Substitutions in a nanobody designed against a DUF3168 domain-containing protein

The target is a DUF3168 domain-containing protein.

Target sequence: MSDEQGIRAVADALYTMAERVMDAPTTLEIVPTAPAELPAAMVQMLPGDPVRKRYKNGDWVGVQRWALYLRVAVRDTEQRVGAVEVLQEATDRIEDAVPDLPAGCEFRGTAADGTPTMRDAAEDYETWQVTFSTEFKRTRERR

Starting nanobody, numbered sequentially along the chain: QVQLQESGGGLVQAGGSLRLSCAASGNVETLFGLGWYRQAPGKEREFVAAIYSRGTTLYADSVKGRFTISRDNAKNTVYLQMNSLKPEDTAVYYCASAFGKYWGQGTQVTVSS

All structures and outcomes here are a structural model's predictions, and none has been measured.

The first trial is T30P/L58Y, and the variant is predicted to bind less strongly than its parent, the starting design. In the parent, T30 in CDR1 makes a backbone hydrogen bond to target R93, and L58 in CDR2 rests against target E78 and V81. The variant cannot be placed reliably on the target, and neither substitution can be blamed alone.

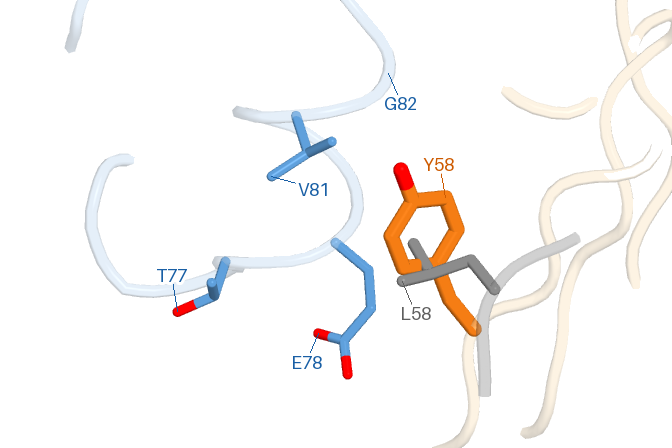
L58Y near target E78 and V81, with the old side chain gray, the new one orange and target residues blue. Only one of the repeated predictions is pictured each time, with dashes for its possible hydrogen bonds; the text follows the consensus of the predictions, so the two can differ.

The predicted consequence of F32V/L58Q is preserved binding, and the parent stays. Binder F32 in CDR1 covers target V21, M22, D23, V86, E89, A90 and R93, whereas valine reaches only D23, V86 and E89. Binder Q58 adds a hydrogen bond to the backbone of target E78, which may offset the lost packing.

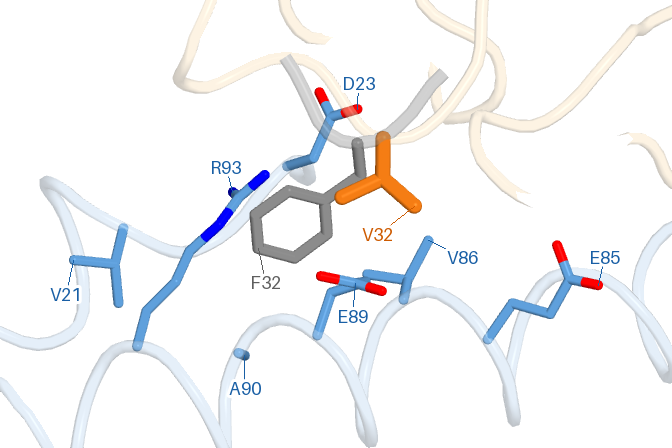
F32V among target V21, D23, V86, E89 and R93.

Compared with the parent, Y52S produces looser predicted binding. The ring of binder Y52 in CDR2 lies against G82 and E85 on a target helix. The variant has no dependable pose, but serine is probably too small to cover that surface.

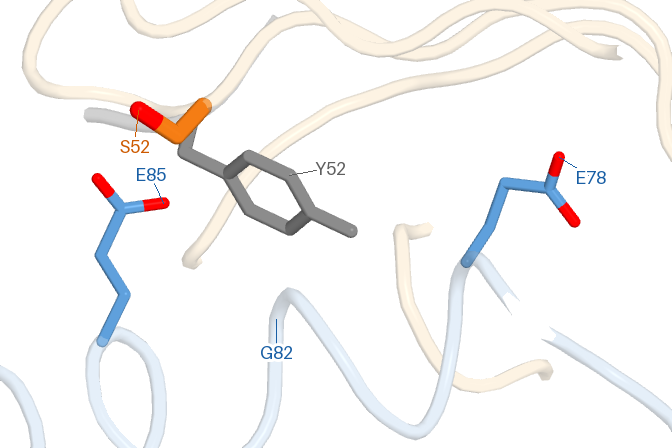
Y52S beside target E78, G82 and E85.

For Y52H, the computed verdict is detrimental. Histidine keeps a ring where tyrosine meets target G82 and E85, but a smaller, more polar one. That may suit the helix poorly, although the modelled complex is too uncertain to show it.

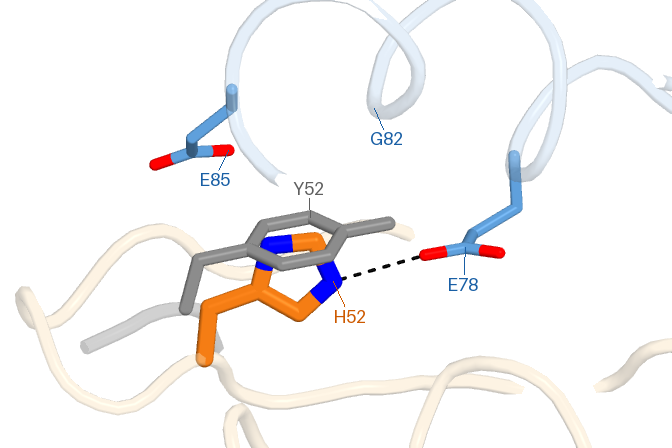
Y52H beside target E78, G82 and E85.

The R54Y variant seems, in the model, to bind less strongly than the parent. Binder R54 in CDR2 forms salt bridges with target E89 and D92 and a hydrogen bond to the backbone of Q88. No trustworthy pose emerges with tyrosine, and losing a positive charge beside this acidic patch is a likely cause.

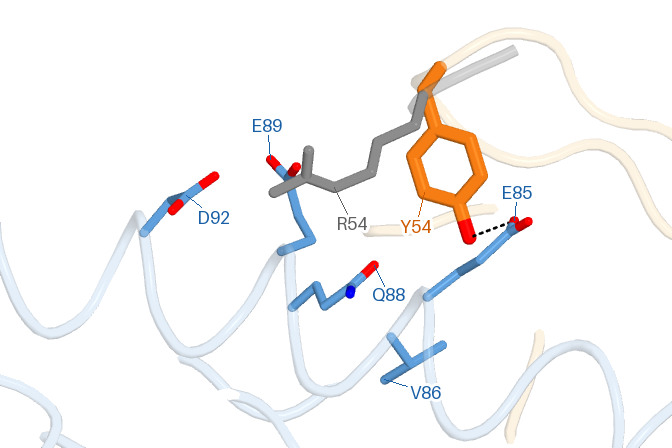
R54Y near target Q88, E89 and D92.

The expected consequence of F32R is weakened binding. Binder F32 occupies a patch that includes the nonpolar target residues V21, M22, V86 and A90. The new contacts are unresolved, but burying a positive charge there, beside target R93, is presumably costly.

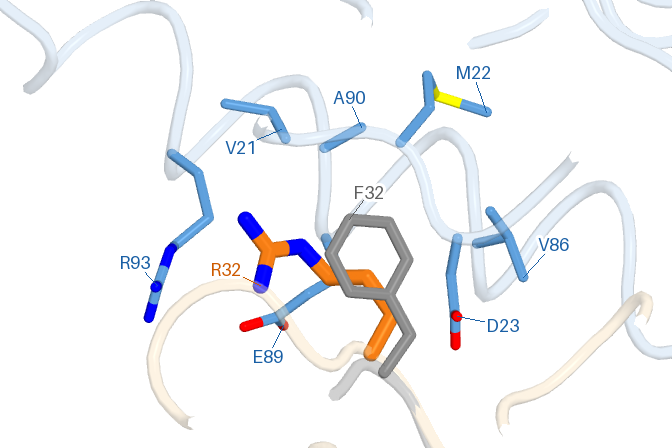
F32R among target V21, M22, V86, A90 and R93.

Relative to the parent, F32E/F99W gives looser modelled binding. Binder F99 in CDR3 nestles among target A24, P39, L70, Q79, G82, A83 and V86. Tryptophan might crowd this pocket, and glutamate brings a charge to the patch under binder F32. With no reliable structure and the substitutions made together, these explanations cannot be separated.

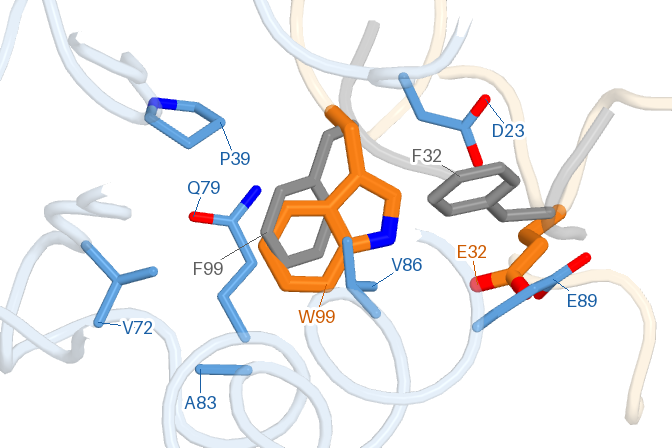
F32E/F99W with target D23, P39, V72, A83, V86 and E89.

S53Y is computed to be detrimental. Binder S53 in CDR2 only grazes target E89 and R93, and the variant's placement is uncertain, so the contacts do not explain this result.

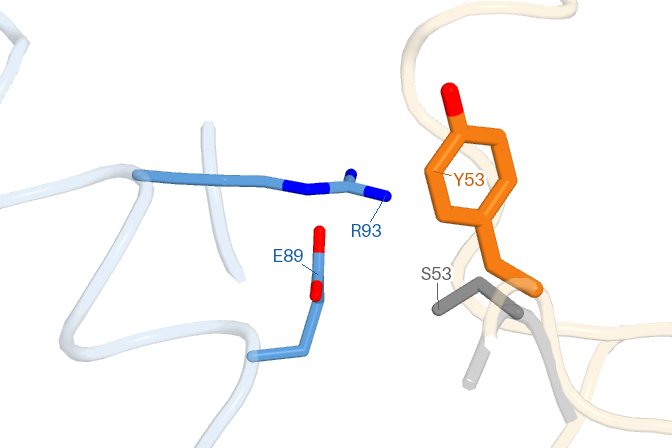
S53Y near target E89 and R93.

It seems from the prediction that Y52V/L58D binds less strongly than the parent. Valine removes the ring lying on target G82 and E85, while aspartate puts a negative charge near target E78. Either could hurt, and there is no credible pose to decide between them.

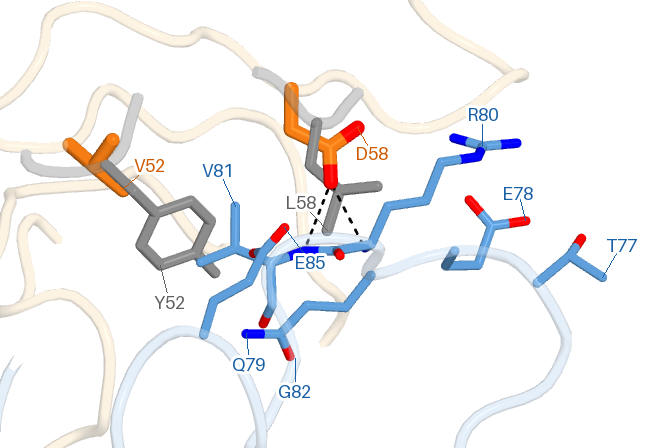
Y52V/L58D along target E78, V81, G82 and E85.

The predicted consequence of T30S/G100R is greatly strengthened binding, and this variant becomes the parent. Where binder T30 bonds through its backbone to target R93, S30 touches and hydrogen bonds to target D23. Binder G100 in CDR3 hardly reaches the target, whereas R100 forms a salt bridge with target D76. The pose shifts, and target D23 gains a salt bridge with binder K101 and a hydrogen bond with binder Y102 while losing its contacts with binder F32. Added positive charge plausibly suits this acidic surface, but the credit belongs to the pair.

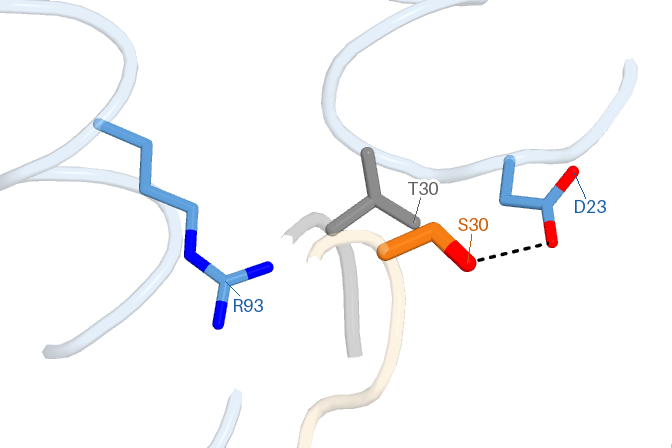
T30S with target D23 and R93.

R54Y, now made in the T30S/G100R parent, produces far looser predicted binding. Tyrosine touches target E85 and E89 and hydrogen bonds to the E85 backbone, but the salt bridge to target D92 is gone. The binder also moves, and its Y52 comes away from target G82 and E85. A loss in both backgrounds suggests that a neutral ring cannot replace the charge pairing.

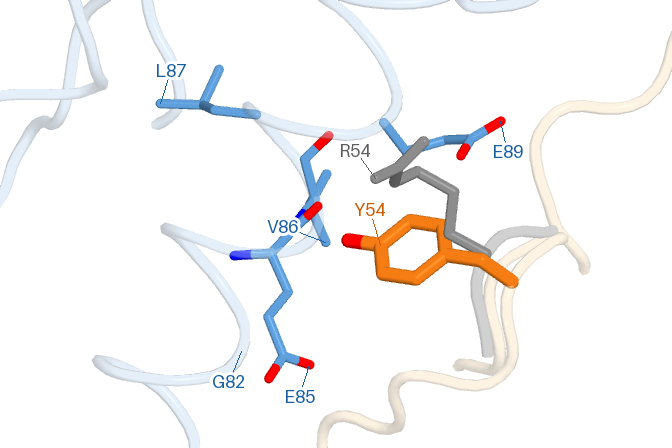
R54Y near target E85 and E89, with the old binder laid onto the new pose.

The computed verdict on F32Y is detrimental. Tyrosine keeps most of the phenylalanine's contacts, but trades packing against target V21 for a hydrogen bond to its backbone. That bond may not repay the cost of taking a hydroxyl out of water and into a largely nonpolar site.

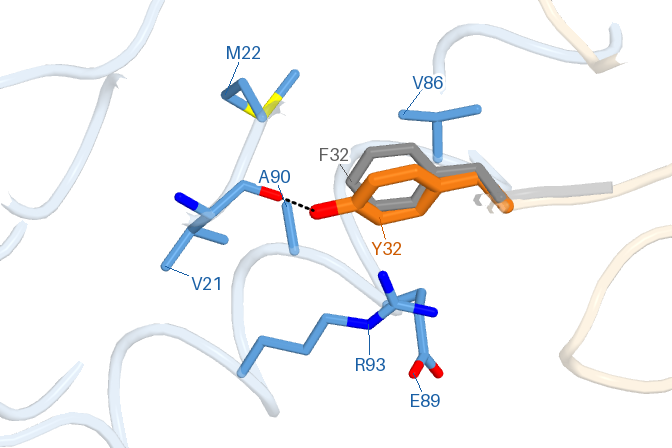
F32Y among target V21, M22, V86, A90 and R93.

The L58P variant is predicted to bind less strongly than the parent. Proline stays against target E78 and exchanges target V81 for Q79, while binder Y52 loses its packing against target E85. Proline offers less hydrophobic reach than leucine and constrains the backbone, and either could disturb how CDR2 sits.

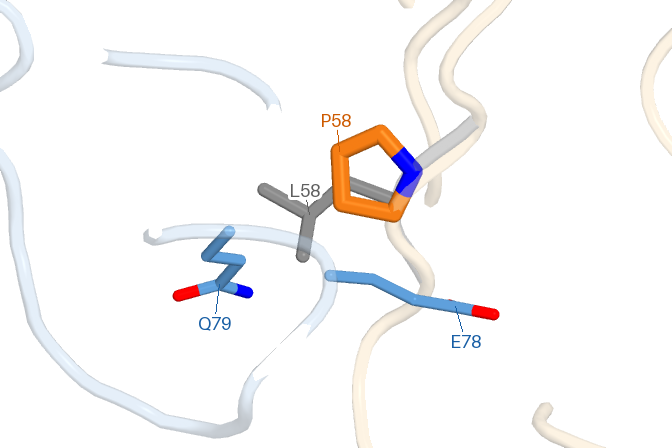
L58P beside target E78 and Q79, with the old binder laid onto the new pose.

The expected consequence of Y52F is strengthened binding, so it joins T30S/G100R in the parent. Binder Y52 hydrogen bonds to the backbone of target E78 and lies on G82 and E85, whereas F52 settles against target V86 in a shifted pose. Binder F47 now meets target P39, binder S53 bonds to target E89, and binder F32 regains its backbone bond to target D23. In exchange, binder E29 and S30 release target R93 and D23, respectively. Removing the hydroxyl may free the ring to find a more hydrophobic seat, while keeping the bulk that serine, histidine and valine lack.

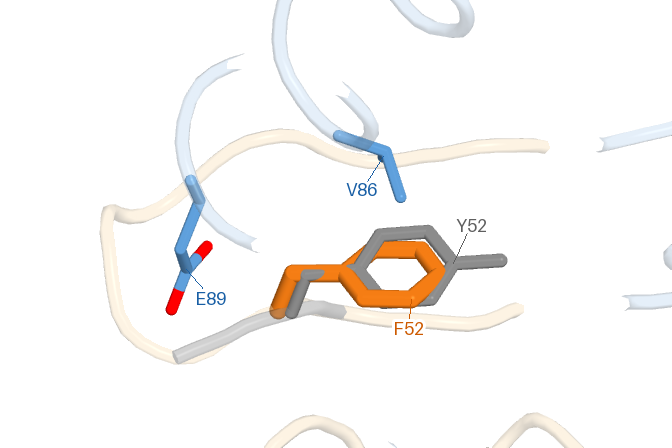
Y52F near target V86 and E89, with the old binder laid onto the new pose.

Against this parent, F99H produces far looser modelled binding. Binder F99 now fills a pocket lined by target M22, A24, P39, A40, A41 and L70, and histidine retains only M22 and A24. Binder Y102 also slips off target D23. A smaller, polar ring appears to be a poor match for this nonpolar lining.

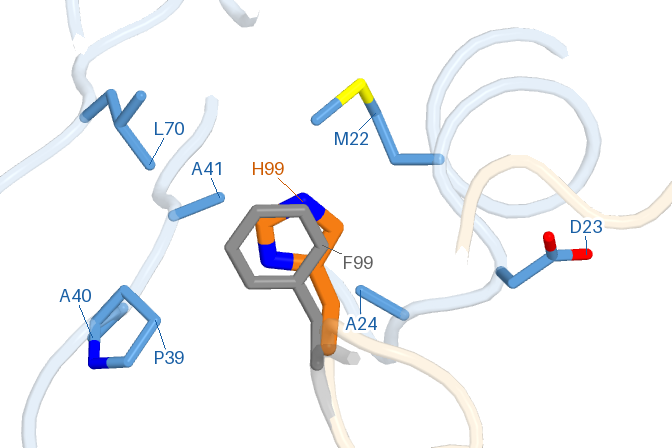
F99H with target M22, A24, P39, A40, A41 and L70.

For F99I/Y102F, the predicted verdict is detrimental. Isoleucine keeps target P39 and L70 and picks up V86, but loses the rest of the pocket. Binder F102 only brushes target D23, against which Y102 rests. The pose shifts, undoing contacts gained with Y52F and restoring earlier ones in CDR1. Incomplete filling of the pocket is a plausible cause, although neither substitution is tested alone.

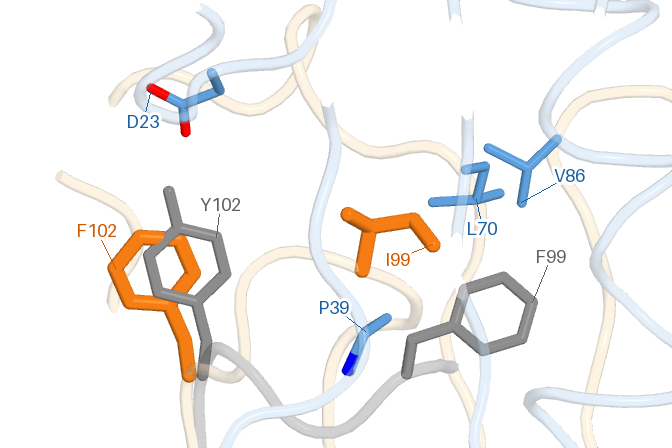
F99I/Y102F with target D23, P39, L70 and V86, the old binder laid onto the new pose.

The L58F variant seems, in the model, to bind more strongly than the parent, and the substitution is kept. In the parent's pose, binder L58 touches target P39 and G82. Phenylalanine spreads across target V72, Q79, G82 and V86, and binder F47 gains a backbone-to-backbone hydrogen bond with target A36. The larger nonpolar side chain probably covers this surface better. The earlier L58Y is not a direct comparison, since it carries a hydroxyl, comes with T30P and starts from a different pose.

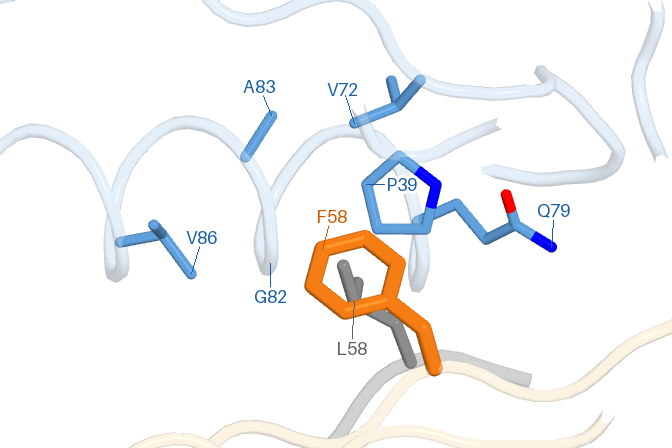
L58F among target P39, V72, Q79, G82 and V86.

The best design overall is T30S/Y52F/L58F/G100R. It is predicted to bind far better than the starting design, and its interface is modelled with confidence.

Final sequence: QVQLQESGGGLVQAGGSLRLSCAASGNVESLFGLGWYRQAPGKEREFVAAIFSRGTTFYADSVKGRFTISRDNAKNTVYLQMNSLKPEDTAVYYCASAFRKYWGQGTQVTVSS

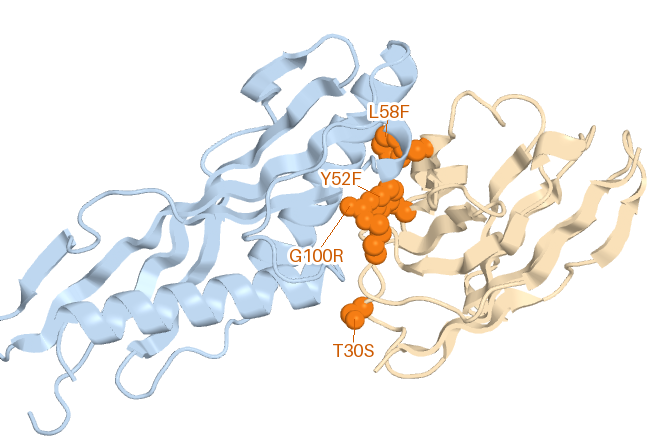
The final complex, with the target pale blue, the binder pale orange and the side chains that differ from the start as orange spheres.

Against this target, the predictions favor a hydrophobic center built from phenylalanines at binder positions 32, 52, 58 and 99. F32, F52 and F58 gather around the helix bearing target V86, while F99 fills the pocket formed by target M22, A24, P39 to A41 and L70. Binder F47 extends this surface over target L38 and P39.

Around that center, they favor polar and charged partners, most clearly an arginine at binder position 54 for target D92. Binder S53 and T56 hydrogen bond to the target helix, and in the framework D61 pairs with target R75 and K64 with target D76 and E78. Binder S30 and R100 are favored as a pair, although their partners depend on the pose: in the final complex, the S30 backbone bonds to target R93, and R100 to the backbone of target E37 and P39.

The predictions argue against a charge or a ring hydroxyl at binder position 32, small or polar side chains at 52, tyrosine at 53 or 54, proline at 58 and histidine at 99. At positions 32 and 52, a plain nonpolar ring is favored even where tyrosine offers an extra hydrogen bond.